The binder covers a surface of strands and adjoining loops on an S24 family peptidase from Streptococcus, where hydrophobic side chains lie among polar groups and exposed backbone. All structures and binding outcomes described here are computed, and none has been measured.

Target sequence: ETIEVDEQPPRHDIATKVSGDSMQPDYQDGDILYLVDKGLTTYNGDLAVIAYGDRSYFKKIYTENGRLRLVSLNDKYEDIILDVPPAEDTHIKIYAVVRVYREK

Starting minibinder, 92 residues: GYYVIEKKDIKNLIDAIKKEFKLKGDPEIEEEKKNRYLLKFIGEKGEEFWVNILKRKPDRLTVNVIVTLGDELLGLYQFIFDPKTKKLKRIN

Folding the sequences together gives this model.
């Protein structure tokens, strides 16, 4: 989901809203993520939004044996291993999170 | 069904990948199935190039290269390889 906010956001390609509690406590349901497609160089265990087919994930991104390993900050959630390439005729997009906005 | 990757096409793809990333040496084969290979090259600075190859259409190979250092992702490259022309085309 993408939305517009009143404040002048930083430079970004897209904005989306956090859904659910898997990135608690640091990130809450409803937080706004500002995203950029930085290409190849921003993924050192940092936060990312991963578009994988028709699903998207907001997680820390790592690798494991040639696959993507997505790690939730909420330790109630297990890691997610994503095959690369996806089995479906689609491709992967990875966005770096450059700003988080929470209305208080 | 699914499609079978011919060994000559893997050999030609390895050559294309080595040229694309200026890699030396032979890769390790980490997984080998009829329609899928996973190869690993070691780069000069210790980075790993994980080459995931999937045949899901009769006339091409879907190729994703994940470059890593340890468990960190350094890059993700997505290609289509045409076995007839031996051309590797980046799609991201």
């Amino acid at each position: 989901e993408t939305i517009e906010v009143d404040e002048q956001p930083p430079r970004h390609d897209i904005a989306t809203k956090v859904s659910g509690d898997s990135m608690q406590p640091d990130y809450q349901d409803g937080d706004i993520l500002y995203l950029v497609d930085k290409g190849l160089t921003t993924y050192n265990g940092d936060l990312a939004v991963i578009a994988y087919g028709d699903r998207s994930y907001f997680k820390k991104i790592y690798t494991e044996n040639g696959r993507l390993r997505l790690v939730s900050l909420n330790d109630k959630y297990e890691d997610i291993i994503l095959d690369v390439p996806p089995a479906e005729d689609t491709h992967i997009k990875i966005y770096a999170v450059v700003r988080v906005y929470r209305e208080k | 069904g699914y499609y079978v990757i011919e060994k000559k096409d893997i050999k030609n793809l390895i050559d294309a990948i080595k040229k694309e990333f200026k890699l030396k040496g032979d890769p390790e084969i980490e997984e080998e199935k009829k329609n899928r290979y996973l190869l690993k090259f070691i780069g000069e600075k210790g980075e790993e190039f994980w080459v995931n190859i999937l045949k899901r259409k009769p006339d091409r190979l879907t190729v994703n290269v994940i470059v890593t250092l340890g468990d960190e992702l350094l890059g993700l490259y997505q290609f289509i390889f045409d076995p007839k022309t031996k051309k590797l085309k980046r799609i991201n």

On the target, the strands present Thr63, Arg67, Leu68 and Ile92, and the loops contribute Asn44, Asn65, Gly66 and a long stretch from Val84 to His91. The binder meets them mainly with its own strands. Every mutation is in the binder, and each variant is built on and compared with the reference, the best design so far.

## Variant 1: positions 52, 76 and 77

Benchmarked against the starting design, Asn52Gln + Leu76Val + Tyr77Leu ranks lower for predicted binding. The longer Gln52 loses asparagine's hydrogen bond to the backbone of target Gly66 and its packing against Val84. Val76 keeps target Ile92 and adds Val84, while Leu77 only grazes Leu40. The binder also shifts, pulling its Trp50 and Leu54 off their partners, so no single cause stands out.

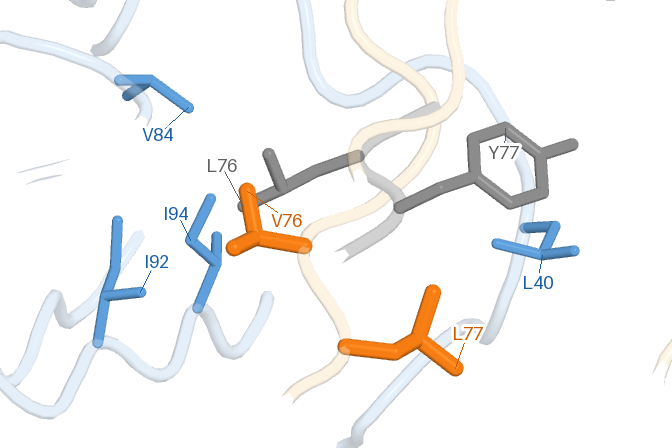
Leu76Val and Tyr77Leu near target Leu40, Val84, Ile92 and Ile94, with old side chains gray, new ones orange and target residues blue. Dashes in these pictures mark polar contacts in a single prediction; some don't hold up in repeat predictions, and the text doesn't count them.

## Variant 2: positions 71 and 90

Put simply, Asp71Glu + Arg90Tyr is predicted to make the binder stick less tightly. Glu71 retains aspartate's hydrogen bonds to target Thr63 and its salt bridge with Arg69, and either residue at binder position 90 merely brushes target Leu40. The contacts do not explain the decline.

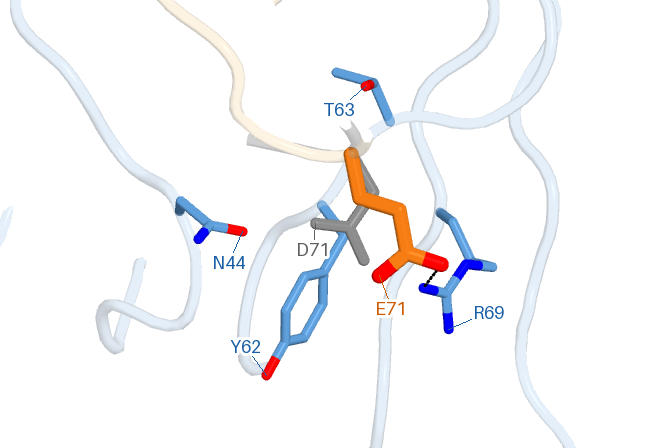
Asp71Glu beside target Asn44, Tyr62, Thr63 and Arg69.

## Variant 3: positions 50 and 62

In this binder, Trp50Arg + Thr62Leu sharply reduces predicted binding, leaving no reliable model of the complex. In the reference, Trp50 lies against target Asn65 and Gly66, and Thr62 against Pro85. A flexible arginine may be a poor substitute for a flat ring over that turn, or leucine may crowd the proline.

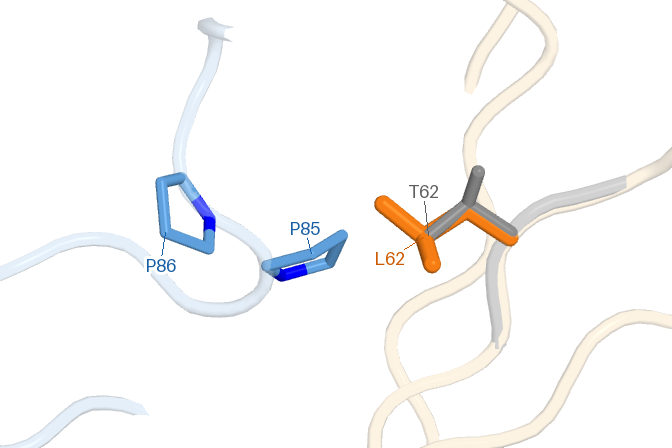
Thr62Leu, overlaid on the reference pose, near target Pro85 and Pro86.

## Variant 4: positions 31 and 78

For Glu31Gln + Gln78Lys, the model expects binding to rise, and this variant becomes the reference. Gln31 gives up the salt bridge with target Arg67. Lys78 keeps the packing and backbone hydrogen bond at target Ile92 but leaves His91, while binder Leu54 newly reaches target Ala87. These contacts offer no clear reason for the gain.

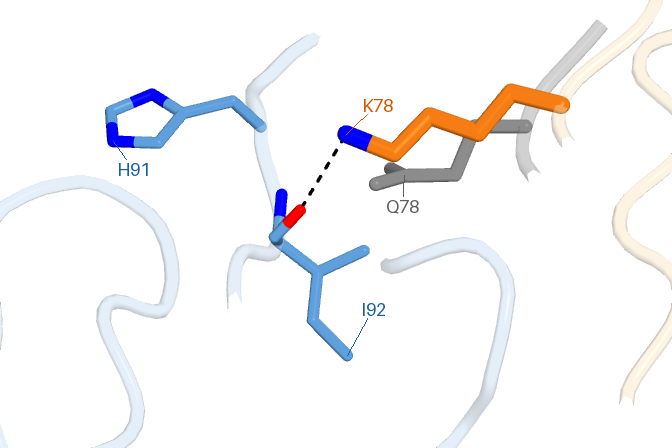
Gln78Lys beside target His91 and Ile92.

## Variant 5: positions 52 and 73

Asn52Ile + Leu73Tyr strongly disfavors predicted binding, and the binder finds no dependable placement. Isoleucine cannot make the side-chain hydrogen bond that Asn52 offers target Gly66. Leu73, on the binder's fifth strand, pairs its backbone with target Thr42 and rests against Thr63, where tyrosine may be too bulky.

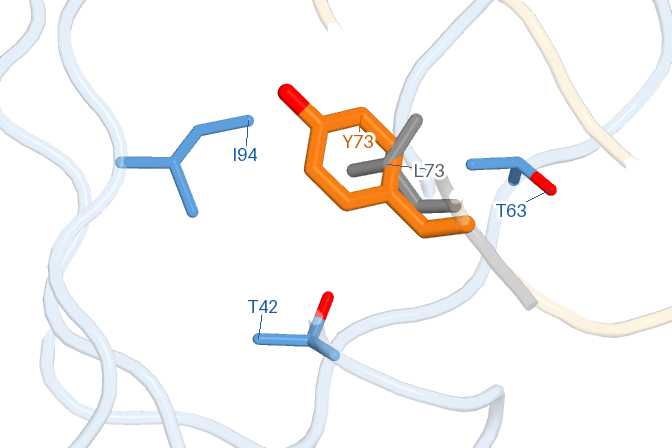
Leu73Tyr, superimposed on the reference pose, among target Thr42, Thr63 and Ile94.

## Variant 6: positions 62, 71 and 78

The Thr62Asn + Asp71Asn + Lys78Gln variant is predicted to bind worse. Asn62 still meets target Pro85. In this reference, loop residue Asp71 faces target Asn44, and Asn71 keeps their backbone pairing but drops a further hydrogen bond. Gln78 holds the backbone of target Ile92 without packing against it, and binder Glu72 loses its bond to target Thr41. Small losses may be adding up.

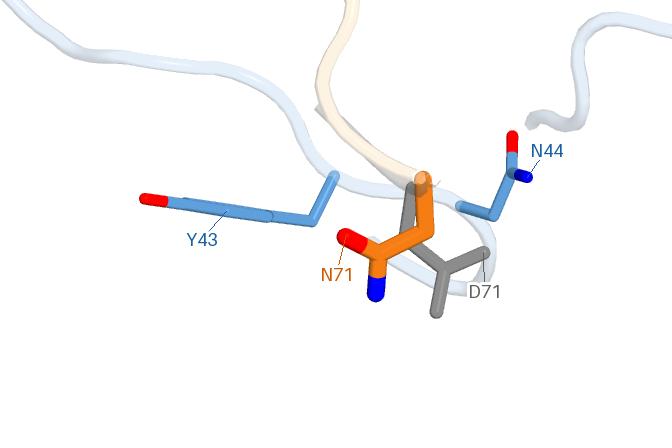
Asp71Asn next to target Tyr43 and Asn44.

## Variant 7: positions 72 and 76

Against the reference, Glu72Lys + Leu76Asp ranks far lower for predicted binding and yields no credible complex. Glu72 had hydrogen-bonded to target Thr41 and Tyr43, and Leu76 had packed against Ile92. Placing a carboxylate against that hydrophobic side chain is plausibly costly, although the charge reversal at binder position 72 cannot be judged separately.

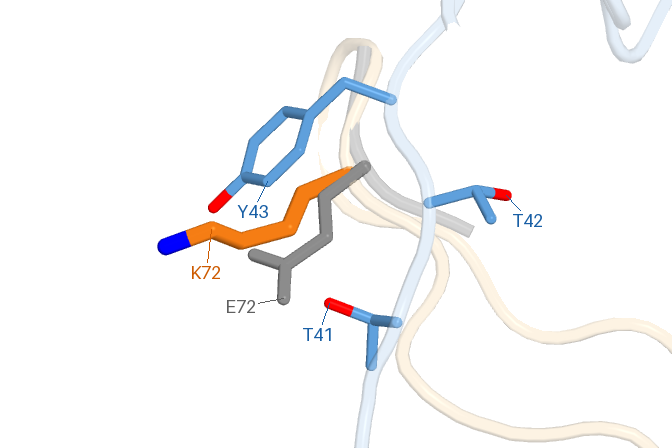
Glu72Lys, laid over the reference pose, near target Thr41, Thr42 and Tyr43.

## Variant 8: positions 74 and 78

Leu74Val + Lys78Tyr is expected to leave the binder sticking about as tightly as before, and the reference stays. Either residue at binder position 74 only skims target Thr41. Tyr78 preserves the hydrogen bond to the backbone of target Ile92 and moves its packing to His91, suggesting room for varied polar side chains here. Binder Leu54 and Arg56 lose target Ala87 without evident net cost.

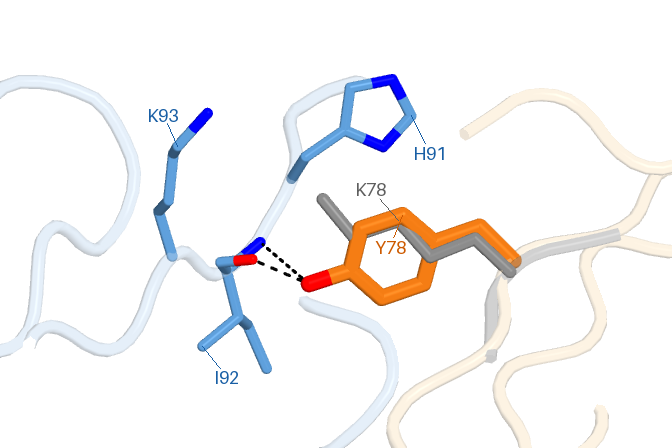
Lys78Tyr alongside target His91, Ile92 and Lys93.

## Variant 9: positions 71 and 72

In this binder, Asp71Trp + Glu72Gln greatly reduces predicted binding, with no trustworthy pose. The original pair hydrogen-bonds to target Thr41, Tyr43 and Asn44. Tryptophan may be too large beside Asn44, and neutral glutamine may accept hydrogen bonds less well than glutamate.

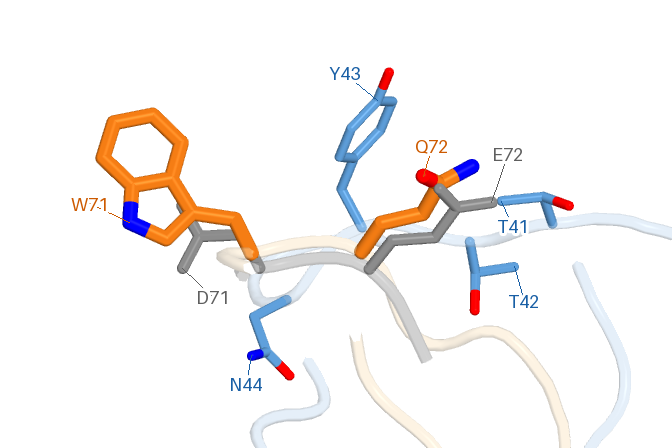
Asp71Trp and Glu72Gln by the target loop from Thr41 to Asn44.

## Variant 10: positions 64, 72 and 73

For Asn64Thr + Glu72Ala + Leu73Val, the model expects binding to fall steeply. Thr64 keeps target Val84 but loses Pro85. Ala72 retains only packing against target Tyr43, and Val73 stays paired with Thr42 but no longer reaches Thr63. Binder Arg36 and Ile66 also release target Val84, so the smaller side chains appear to thin the interface broadly.

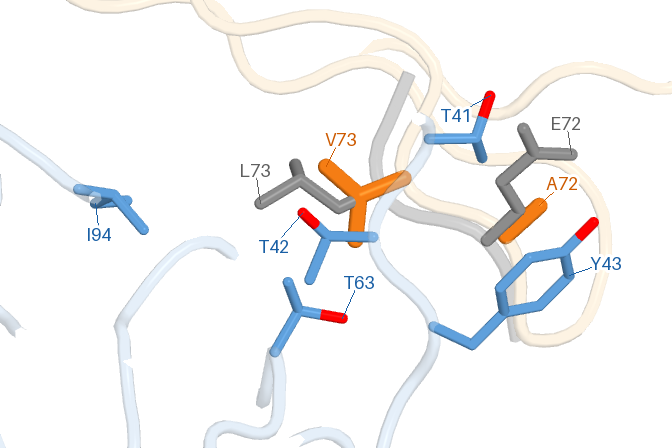
Glu72Ala and Leu73Val near target Thr41, Thr42, Tyr43, Thr63 and Ile94.

## Variant 11: positions 36, 52 and 72

Arg36Lys + Asn52Phe + Glu72Leu weighs heavily against binding in the prediction, and no convincing complex forms. All three original residues make hydrogen bonds: Arg36 to the backbone of target Val84 and Pro85, Asn52 to that of Gly66, and Glu72 to Thr41 and Tyr43. Lysine has fewer donors than arginine, and the other two replacements have no polar side-chain groups, which may account for the loss.

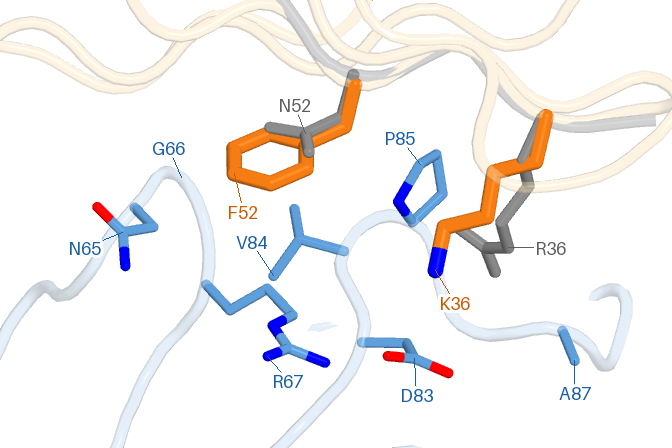
Arg36Lys and Asn52Phe, overlaid on the reference pose, near target Gly66, Arg67, Asp83, Val84 and Pro85.

## Variant 12: positions 54 and 72

The Leu54Phe + Glu72Gln variant is predicted to bind far worse, and its placement is unresolved. Leu54 had rested on target Pro85 and Ala87, where a ring may fit differently. Glu72Gln also appears in variant 9, which casts suspicion on losing glutamate's bonds to target Thr41 and Tyr43, though it is not tested alone.

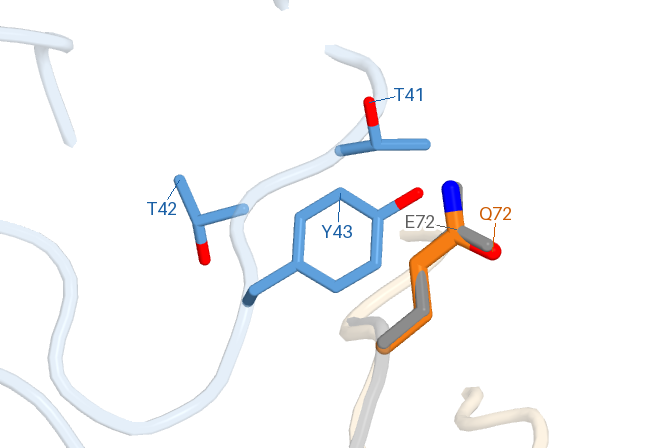
Glu72Gln beside target Thr41, Thr42 and Tyr43.

## Variant 13: positions 56 and 76

Compared with the reference, Arg56Lys + Leu76Lys ranks far lower for predicted binding, without a reliable pose. From a binder loop, Arg56 hydrogen-bonds to the backbone of target Pro86, Ala87 and Glu88 and forms a salt bridge with Asp89. Lysine keeps the charge but probably cannot span that network, while Lys76 would put a charge against target Ile92.

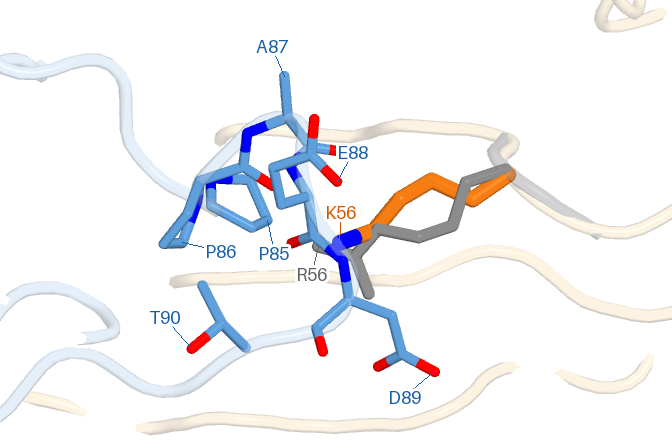
Arg56Lys, superimposed on the reference pose, along the target loop from Pro85 to Thr90.

## Variant 14: positions 50 and 56

Put simply, Trp50Gln + Arg56Ile is predicted to loosen the binder's hold greatly, and no dependable complex emerges. Glutamine removes the ring covering target Asn65 and Gly66, and isoleucine offers neither donors for the backbone of target Pro86 to Glu88 nor a charge for Asp89. Either loss could be responsible.

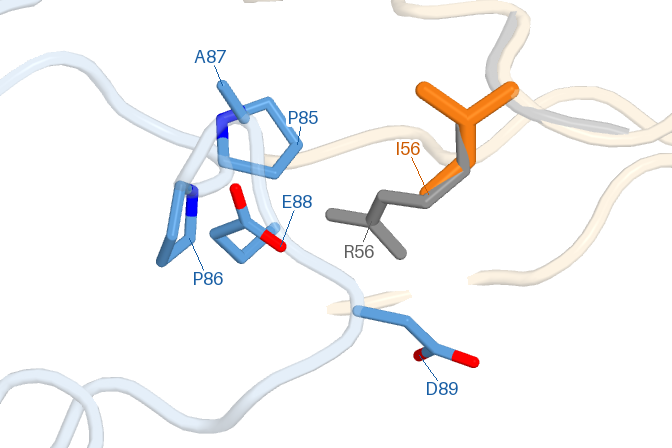
Arg56Ile, laid over the reference pose, along the target loop from Pro85 to Asp89.

## Variant 15: positions 64, 71 and 78

In this binder, Asn64Leu + Asp71Asn + Lys78Gln boosts predicted binding, and the variant becomes the reference. Leu64, on the fourth strand, packs against target Val84 and Pro85 as asparagine did, but with a nonpolar side chain. Asn71 keeps every contact with target Asn44, and Gln78 bonds to the backbone of Thr90 and Ile92 while touching His91. Binder Arg36 gains a salt bridge with target Asp83, and Arg56 shifts its bonding from Ala87 toward Pro85.

Variant 6 carries the same changes at 71 and 78, with Thr62Asn in place of Asn64Leu. The contrast suggests that leucine suits this hydrophobic spot, although Thr62Asn may also have held that variant back.

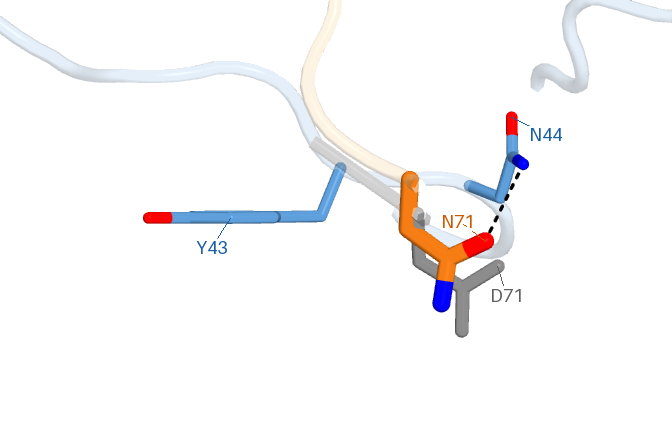
Asp71Asn facing target Tyr43 and Asn44.

## Variant 16: positions 52 and 78

For Asn52Tyr + Gln78Val, the model expects binding to drop sharply and cannot settle on a pose. Asn52 had hydrogen-bonded to target Gly66 and Arg67, where tyrosine may not fit. Valine cannot replace the side-chain bonds from Gln78 to the backbone of target Thr90 and Ile92.

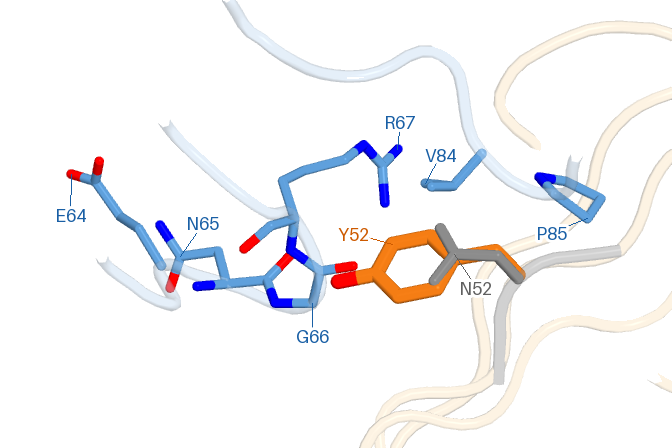
Asn52Tyr, overlaid on the reference pose, near target Asn65, Gly66, Arg67, Val84 and Pro85.

## Variant 17: positions 54, 63 and 80

Leu54Phe + Val63Thr + Ile80Asn disfavors predicted binding. Phe54 still packs against target Pro85, so a ring can be accommodated here, and Thr63 remains as marginal as the binder's valine was. Asn80 largely gives up isoleucine's packing against target Glu88, and binder Leu76 loses target Leu68. These losses may outweigh new contacts from binder Lys57 and Gln78.

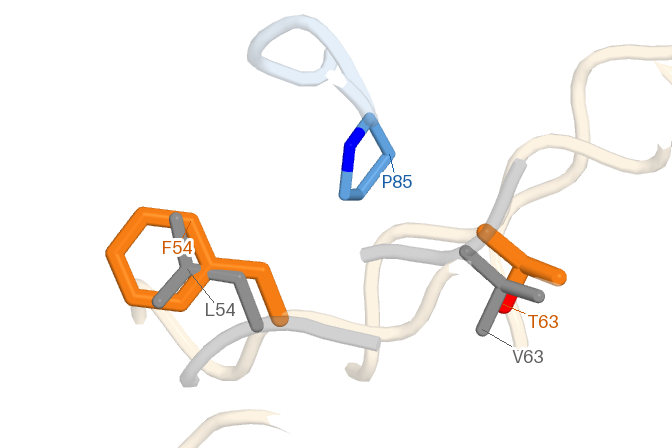
Leu54Phe and Val63Thr near target Pro85.

## Variant 18: positions 71 and 72

The Asn71Asp + Glu72Arg variant is predicted to bind about as well, and the reference is kept. Asp71 loses a hydrogen bond to target Asn44 but preserves the backbone pairing. In this reference Glu72 only packs against target Thr41 and Tyr43, and arginine does likewise. A negative charge at binder position 72 therefore seems dispensable here.

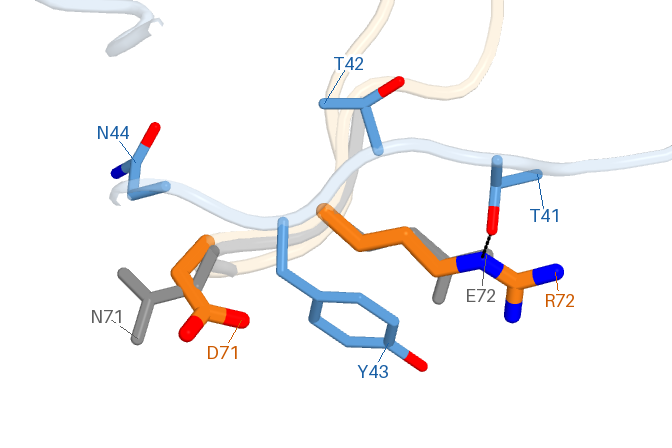
Asn71Asp and Glu72Arg by the target loop from Thr41 to Asn44.

## Variant 19: positions 56, 63 and 91

Benchmarked against the reference, Arg56Lys + Val63Thr + Ile91Tyr ranks lower for predicted binding. Lys56 loses arginine's hydrogen bonds to the backbone of target Pro85 and Pro86 and hardly reaches the loop. Binder Thr63 stays peripheral, and Tyr91 adds packing against target His91. Binder Glu32 and Leu76 also lose target Arg67 and Leu68, respectively. The result again suggests that charge alone cannot replace Arg56.

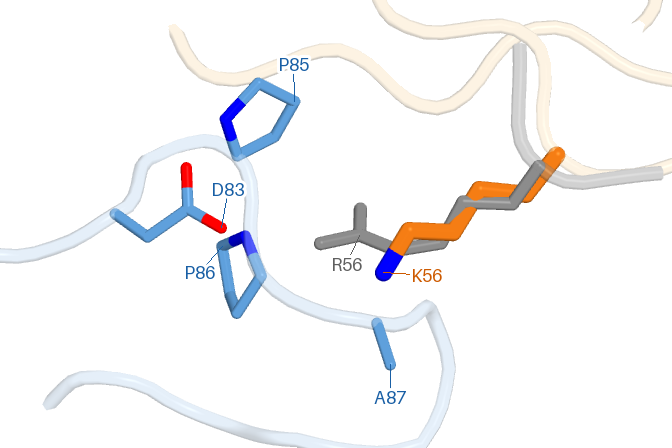
Arg56Lys near target Asp83, Pro85, Pro86 and Ala87.

## What the target asks of a binder

The best design is variant 15, with a confidently modelled interface and predicted binding far better than at the start. It carries Glu31Gln + Asn64Leu + Asp71Asn, position 78 having returned to glutamine.

Final sequence: GYYVIEKKDIKNLIDAIKKEFKLKGDPEIEQEKKNRYLLKFIGEKGEEFWVNILKRKPDRLTVLVIVTLGNELLGLYQFIFDPKTKKLKRIN

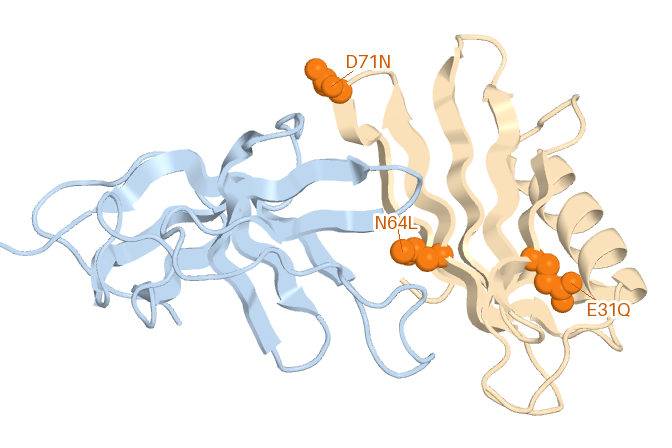
The final complex, with the target pale blue, the binder pale orange and side chains that differ from the start as orange spheres.

Because mutations always come in groups, each preference is an inference. The predictions favor nonpolar cover for the target's hydrophobic residues: binder Leu64 and Leu54 over the Val84 and Pro85 patch, Ile66 on Leu68, and Leu76 against Leu68, Ile92 and Ile94. They also favor keeping binder Trp50 over target Asn65 and Gly66, and Thr62 beside Pro85.

Around this packing, they favor side chains that hydrogen-bond to exposed target backbone: binder Asn52 at Gly66, Arg36 at Val84, Arg56 at Pro85 and Pro86, and a polar residue such as Gln78 at Ile92. Along the target loop from Thr41 to Asn44, the binder is best served by asparagine or aspartate at 71, glutamate or arginine at 72, and leucine at 73.

The changes to avoid, as far as the predictions show, are a charge at binder position 76, anything larger or less polar than asparagine at 52, loss of Trp50 or Arg56, and bulky rings at 71 or 73.